# A nanobody against a pyridoxamine 5'-phosphate oxidase-like protein

A surface that mixes exposed hydrocarbon with positive charge poses a chemical problem: a binder must cover the nonpolar groups without leaving the charged ones stripped of water and unpaired. This site, on a pyridoxamine 5'-phosphate oxidase-like protein from Actinomycetes, combines leucine-rich helices, a stretch of strands, and several arginines and lysines. All structures and binding effects described here come from prediction rather than experiment.

Target sequence: MISLDTLALQRTVLLETRKRDGSWVATPVSIVADAGRAYFRSYDAAGKAKRLRNFPQVRVAPCTMRGRPTGPAVAGSARLLSDEEAAPVRRMLAAKHPVLHGRLVPALHRRKGWTTLHYELTLEPS

Starting nanobody: QVQLVESGGGLVQAGGSLRLSCAASGSIFFALYSGWYRQAPGKQRELVAAILYEGDIYYADSVKGRFTLSRDNAKNTVYLQMNSLKPEDTAVYYCNVEGDSEYWGQGTQVTVSS

Modelled complex:
Amino acid sequence: MISLDTLALQRTVLLETRKRDGSWVATPVSIVADAGRAYFRSYDAAGKAKRLRNFPQVRVAPCTMRGRPTGPAVAGSARLLSDEEAAPVRRMLAAKHPVLHGRLVPALHRRKGWTTLHYELTLEPS
Amino acid sequence: QVQLVESGGGLVQAGGSLRLSCAASGSIFFALYSGWYRQAPGKQRELVAAILYEGDIYYADSVKGRFTLSRDNAKNTVYLQMNSLKPEDTAVYYCNVEGDSEYWGQGTQVTVSS
Repeated sequence: MISLDTLALQRTVLLETRKRDGSWVATPVSIVADAGRAYFRSYDAAGKAKRLRNFPQVRVAPCTMRGRPTGPAVAGSARLLSDEEAAPVRRMLAAKHPVLHGRLVPALHRRKGWTTLHYELTLEPS
Repeated sequence: QVQLVESGGGLVQAGGSLRLSCAASGSIFFALYSGWYRQAPGKQRELVAAILYEGDIYYADSVKGRFTLSRDNAKNTVYLQMNSLKPEDTAVYYCNVEGDSEYWGQGTQVTVSS
């Protein structure tokens, strides 16, 4: 069973979000952790953001860049953060991923008019 | 664990074209982004172009309309087609991929003579 601390050592994890028909869609996400809590982000227009609005249940697995899980998926939930809660998460993401979250996301947000949503990831007790 | 090898750099006259390739030693399908940076002597490294996992492509204003980024997932390769090259494009170009770790190539020199 993977812990939040172990999961947060990954730069990227596979996040599975649920469709209405009960099937799961796996996408890579950046993850950061602080004080025993884990966080990730999504564009508001992304499929995972739409799925999370409908179903907050997720599964998370460590993976290689090829998308191959390196351990079993762990069930959890994603909670959308308020703007106040998101501010430190944005800073942590930009510090951990200065290219993606410090440069690319702000530039694409400006160009596309997208909003970046931030989520807390909570693993379910076993 | 993924190695990136750039190729296609060289010397070219202004107005010319080059195509840079970045070959990955393994699949980059689930990369969060793949792209190119450049660094001229005495300047900070700047992002040139990047493609996100979802398919959206960013171009720096200085290259928009002249450079085209593409990705061939079957070949695990990212390309940068550079047209209408200017002396200001002279730099070392680096491939960069974000996945389970952050990966950088060793760089390839592009020199545009007037």

Residues are numbered sequentially along each chain, not by an antibody scheme. Mutations are always in the binder, and each variant is made from, and compared with, the best design so far.

## Around CDR2 and the target's loops

Ser27→Met/Glu98→Arg gives a predicted loss. In the starting design, Ser27 of CDR1 rests against the target's Arg66, while Glu98 of CDR3 forms a salt bridge with target Arg11 and a hydrogen bond with target His97. The variant has no reliable docking arrangement. Replacing an attraction to Arg11 with like charge is a plausible cause, but the methionine may also contribute.

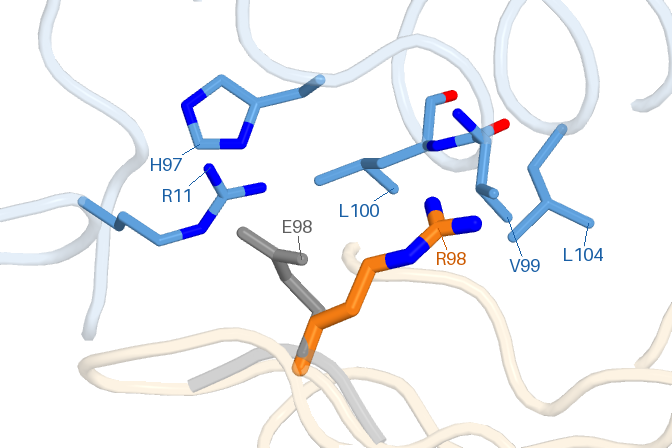
Glu98→Arg overlaid on the earlier pose near target Arg11 and His97, with the old side chain gray, the new one orange and target residues blue. The close-ups each come from a single predicted structure, whose polar contacts are dashed; only those that persist from model to model count as bonds in the text.

Tyr53→Arg is computed to be unfavorable. This CDR2 tyrosine lies against the target's strand residues Thr27 and Pro28, and with arginine the model cannot place the binder with confidence. Aromatic rings stack well on proline, a fit that a flexible, charged chain probably cannot reproduce.

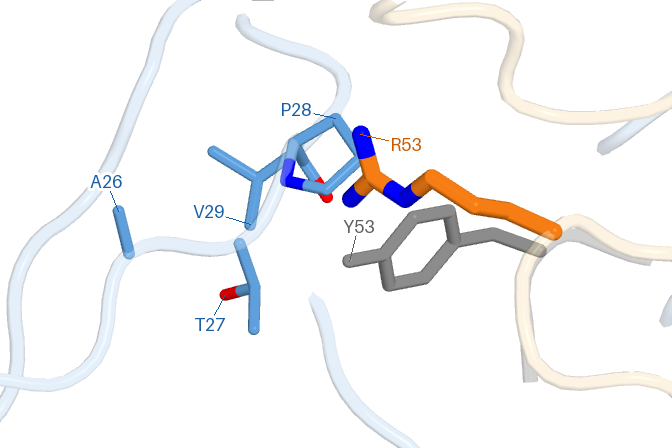
Tyr53→Arg overlaid on the earlier pose, with target Ala26, Thr27, Pro28 and Val29.

Ala50→Trp is expected to hurt. The methyl group of this CDR2 alanine touches Leu104 on a target helix. No dependable pose emerges with tryptophan, which suggests that there is too little room for its double ring.

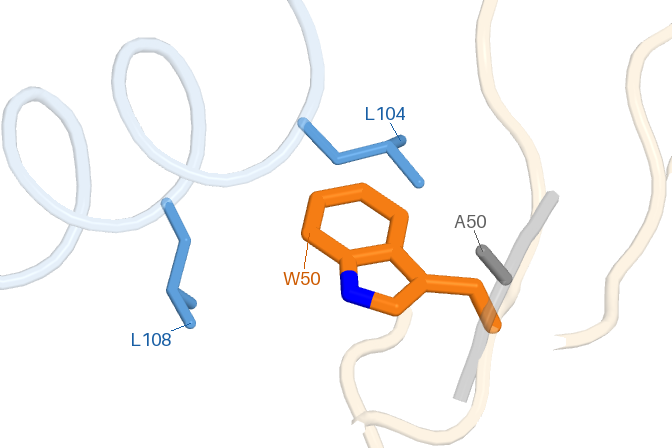
Ala50→Trp beside target Leu104 and Leu108.

Gly26→Arg leaves predicted binding about the same. The CDR1 glycine only grazes the target's Arg66. Arginine makes fuller contact but brings two positive charges together, so the effects may cancel. The glycine stays.

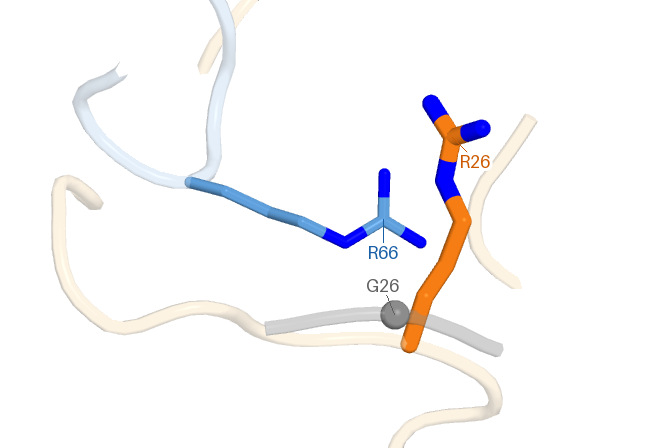
Gly26→Arg beside target Arg66.

The calculation disfavors Asp100→Arg. This CDR3 aspartate lies against the target's Met65, and the variant's placement is uncertain. No salt bridge is at stake, so the contacts offer little explanation, although a longer, positive side chain may suit this basic site poorly.

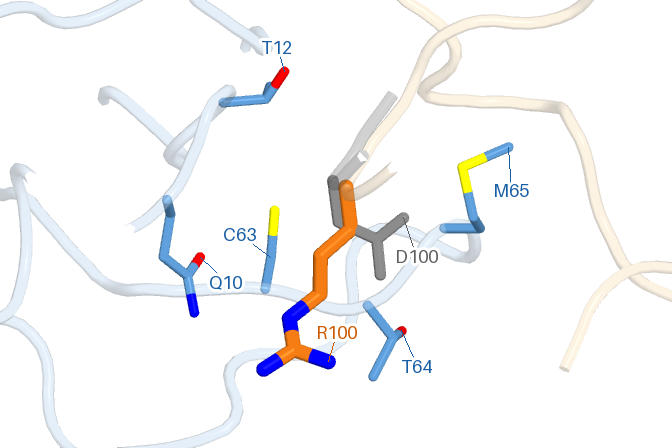
Asp100→Arg with target Gln10, Thr12, Cys63, Thr64 and Met65.

## CDR1 and the target's strands

Phe30→Ser/Tyr53→Ser is predicted to weaken binding. The binder's Phe30, in CDR1, spans target Leu14, Pro28, Arg66 and Gly67, and its Tyr53 also meets that proline. With two serines, no convincing complex is found. Removing both rings presumably uncovers the nonpolar strand surface, though their separate contributions cannot be read from this pair.

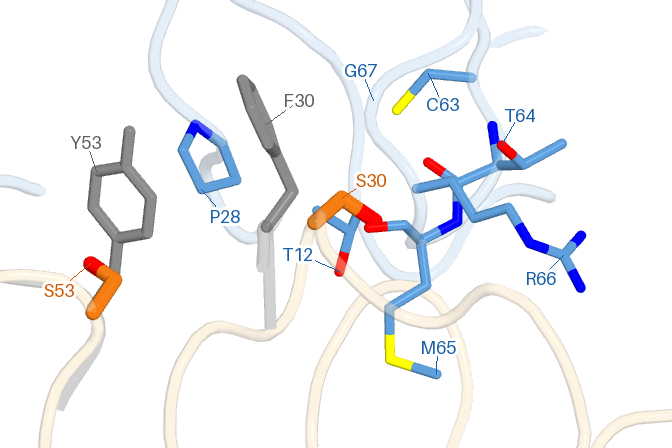
Phe30→Ser/Tyr53→Ser overlaid on the earlier pose, with target residues including Pro28, Arg66 and Gly67.

Leu32→Phe/Tyr33→Asp also brings a predicted loss. The binder's Leu32 nestles among target Thr12, Pro28, Val29, Ser30 and Leu100, and its Tyr33 covers target Val99, Leu100 and Leu104. The variant lacks a well-defined pose. Phenylalanine could crowd the first site, and aspartate would put a charge against hydrocarbon at the second; either might be enough.

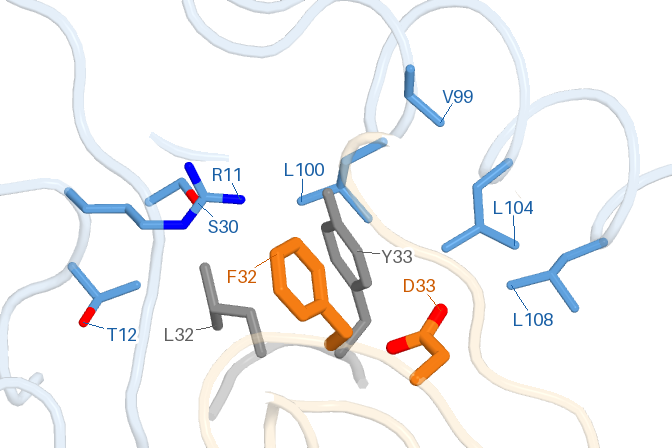
Leu32→Phe/Tyr33→Asp with target residues including Thr12, Ser30, Val99, Leu100 and Leu104.

Phe30→Asp/Ile57→Leu is disfavored by the calculation. The binder's Ile57, in CDR2, only brushes target Leu108, whereas its Phe30 covers a broad patch. The docking becomes unreliable. Trading that ring for a carboxylate seems the likelier cause, even with target Arg66 nearby, but the leucine is not tested alone.

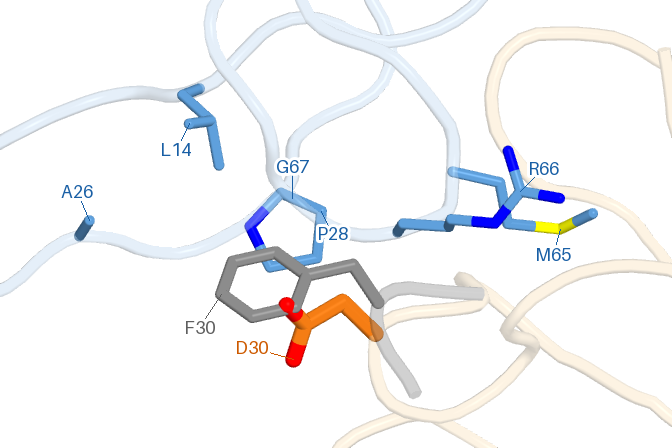
Phe30→Asp overlaid on the earlier pose, with target residues including Leu14, Pro28 and Arg66.

Phe30→Asn by itself is computed to be unfavorable, and it too leaves the pose unresolved. Asparagine is neutral, so an added charge is not needed to upset this position. The simplest inference is that target Leu14 and Pro28 call for a broad, largely nonpolar side chain. The starting design remains the best so far.

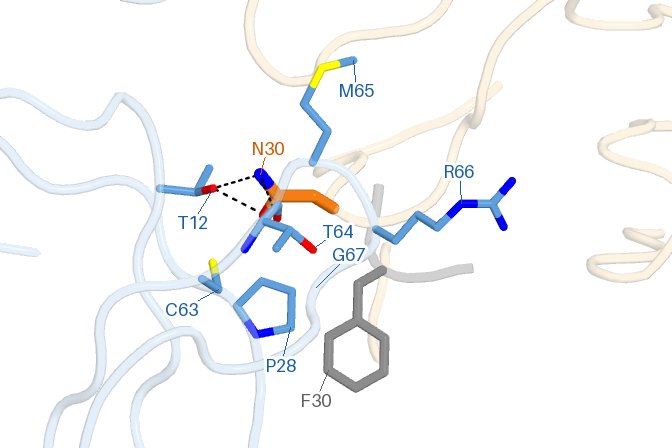
Phe30→Asn with target residues including Thr12, Pro28, Arg66 and Gly67.

## The helical side of the site

Tyr33→Phe/Tyr103→Lys gives a predicted gain and becomes the best design so far. In CDR1, Phe33 keeps the tyrosine's contact with target Leu104 but not those with Val99 and Leu100. In CDR3, Tyr103 lies against target Met65, whereas its replacement has no lasting partner.

The rest of the interface adjusts. Binder Val2 and Val97 reach target Arg66, and binder Phe30 reaches target Ala26, while binder Tyr37, Ala50 and Tyr58 let go of target Val99, Leu104 and Ala107, respectively. Removing a hydroxyl may suit the nonpolar helical surface, or the lysine may let the binder settle differently. This variant cannot separate the two.

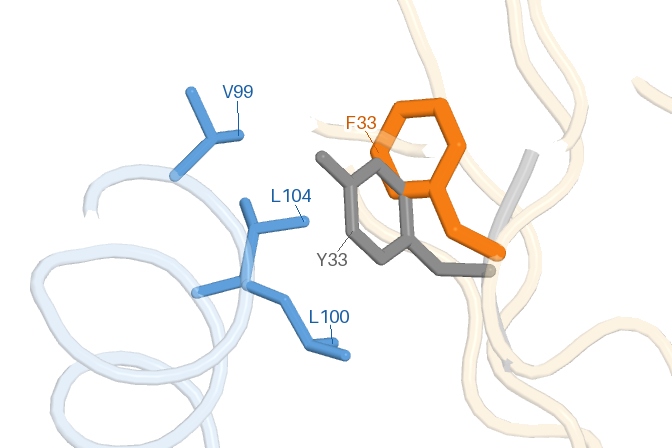
Tyr33→Phe with target Val99, Leu100 and Leu104.

Asp56→Ala is predicted to strengthen binding and is carried forward. In the preceding design, this CDR2 aspartate touches the target's Leu108 and Trp114 and forms a salt bridge with its Lys112. Alanine gives up the bridge and keeps both nonpolar contacts. A carboxylate pays a price for shedding water beside leucine and tryptophan, and here the ion pair apparently fails to repay it.

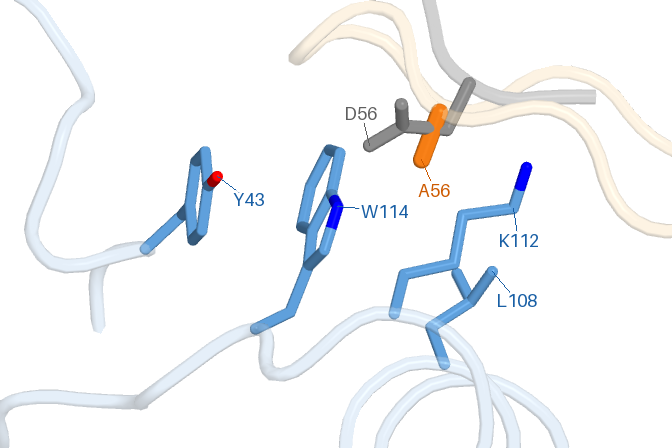
Asp56→Ala with target Tyr43, Leu108, Lys112 and Trp114.

Ser34→Met is computed to be roughly neutral and is not kept. Neither side chain at this CDR1 position contacts the target consistently. Binder Phe33 picks up target Val99 and Leu100, and binder Leu47 picks up target Arg103, but these indirect additions bring no clear predicted benefit.

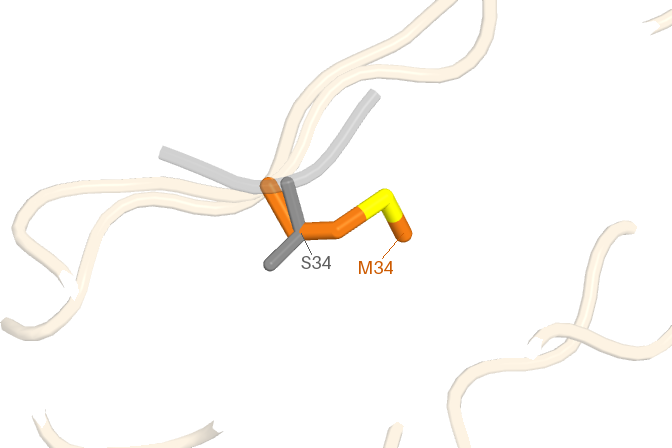
Ser34→Met, with no target residue close enough to be drawn.

Phe29→Ser/Ala56→Asp produces a large predicted loss, with no trustworthy pose. The aspartate returns a charge to the position beside target Leu108 and Trp114, where alanine is already known to be favored by the calculation. Binder Phe29 has no regular contact with the target, but it may support the shape of CDR1. Its share of the loss is unknown.

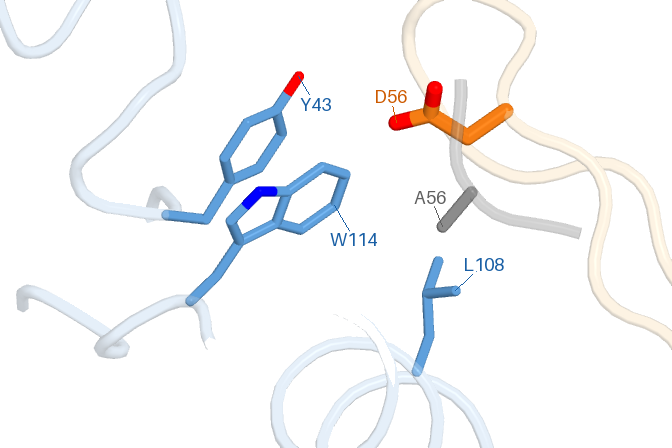
Ala56→Asp with target Tyr43, Leu108 and Trp114.

## The CDR1 side chains and CDR3

Phe30→Tyr makes little predicted difference, and phenylalanine is retained. Tyrosine preserves the contacts with target Leu14, Pro28 and Gly67 and drops the one with Ala26, while binder Glu54 gains a hydrogen bond to target Ser42. Set beside the serine, aspartate and asparagine variants, this suggests that the ring is what matters and that a hydroxyl on it is tolerated.

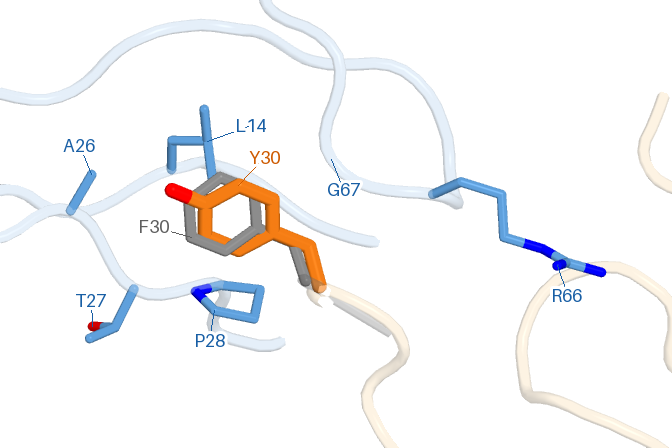
Phe30→Tyr with target residues including Leu14, Ala26, Pro28 and Gly67.

Leu32→Ile/Tyr58→Asp is expected to hurt badly, and the model no longer settles on a complex. Isoleucine branches closer to the backbone than leucine and may fit poorly among target Thr12, Pro28, Val29, Ser30 and Leu100. In CDR2, Tyr58 lies against target Leu104 and Arg111. Aspartate could in principle pair with the arginine but cannot cover the leucine. Neither mutation can be blamed alone.

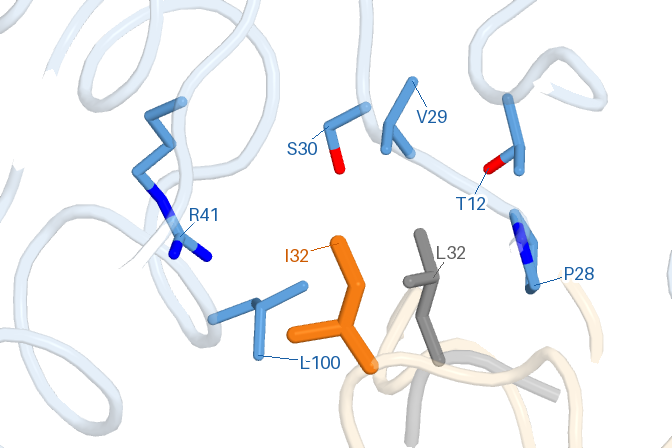
Leu32→Ile with target residues including Thr12, Pro28, Val29, Ser30 and Leu100.

Gly99→Ala is favored by the calculation and joins the best design so far. The CDR3 glycine has no persistent target contact, whereas the new methyl group meets the target's Val99 and Leu100. Binder Leu52 also gains target Tyr43 and Leu104, and binder Glu54 hydrogen-bonds to target Ser42, although binder Leu47 leaves target Leu104. Alanine probably fills a small nonpolar gap, and it may also stiffen the loop.

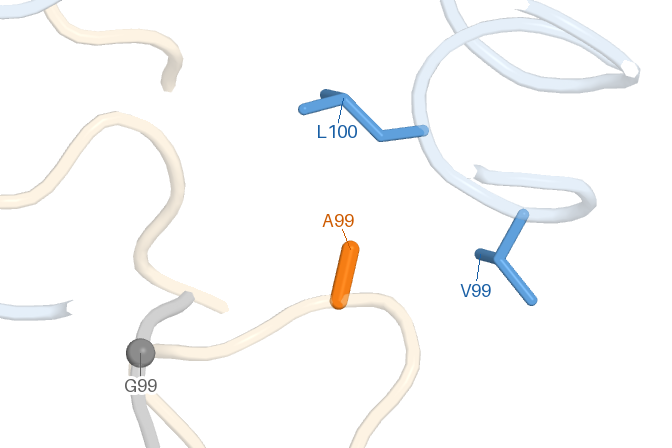
Gly99→Ala near target Val99 and Leu100, with the old binder overlaid on the new pose.

Lys103→Tyr is predicted to weaken binding sharply, so the lysine stays. Although it has no stable target contact, restoring the original tyrosine leaves the binder without a credible pose. The contacts do not explain this; an effect on how CDR3 sits is one possibility. Position 103 evidently matters in this background, which does not establish how much it contributed when first mutated alongside position 33.

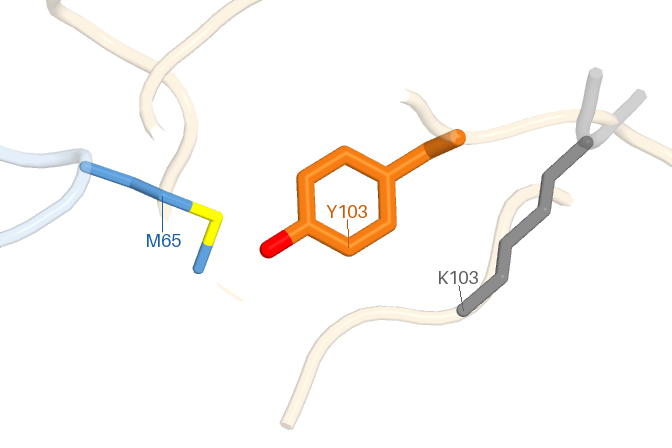
Lys103→Tyr with target Met65.

## What this target wants from a binder

The best design overall carries Tyr33→Phe/Asp56→Ala/Gly99→Ala/Tyr103→Lys. Its predicted gain over the start is large, though confidence in the modelled interface is only moderate.

Final nanobody: QVQLVESGGGLVQAGGSLRLSCAASGSIFFALFSGWYRQAPGKQRELVAAILYEGAIYYADSVKGRFTLSRDNAKNTVYLQMNSLKPEDTAVYYCNVEADSEKWGQGTQVTVSS

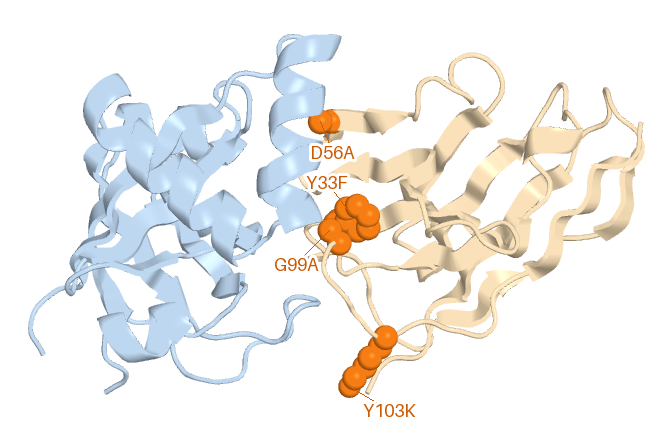
The final complex, with the target pale blue, the binder pale orange and the side chains that differ from the start as orange spheres.

On the target's strands, the predictions favor aromatic rings at binder positions 30 and 53, both meeting target Pro28. Phenylalanine and tyrosine serve about equally at 30. Binder Leu32 links the strands to target Leu100 and is worth preserving, although its replacements are tested only in pairs.

Along the helices, the favored design presents binder Phe33, Leu52 and Tyr58 to target Leu104, with the latter two also reaching Leu108. Small nonpolar side chains complete the fit: alanine at binder 56 against target Tyr43, Leu108 and Trp114, and alanine at binder 99 against target Val99 and Leu100. Lysine is preferred to tyrosine at binder 103, for reasons the contacts leave open.

Acidic residues in the final model have polar partners. Binder Glu54 forms salt bridges with target Arg41 and Lys48, and framework Asp61 with target Arg111, though neither is tested by mutation. Binder Asp100 now hydrogen-bonds to the backbone of target Val99 and Leu100, while binder Glu98 lies against target Met65 instead of pairing with Arg11.

The predictions argue against tryptophan at binder position 50, arginine at 53 or 100, small polar residues at 30, and aspartate at 56 even when it can form a salt bridge. They favor close-fitting nonpolar cover for the target's hydrocarbon, with negative charge placed where polar groups can satisfy it.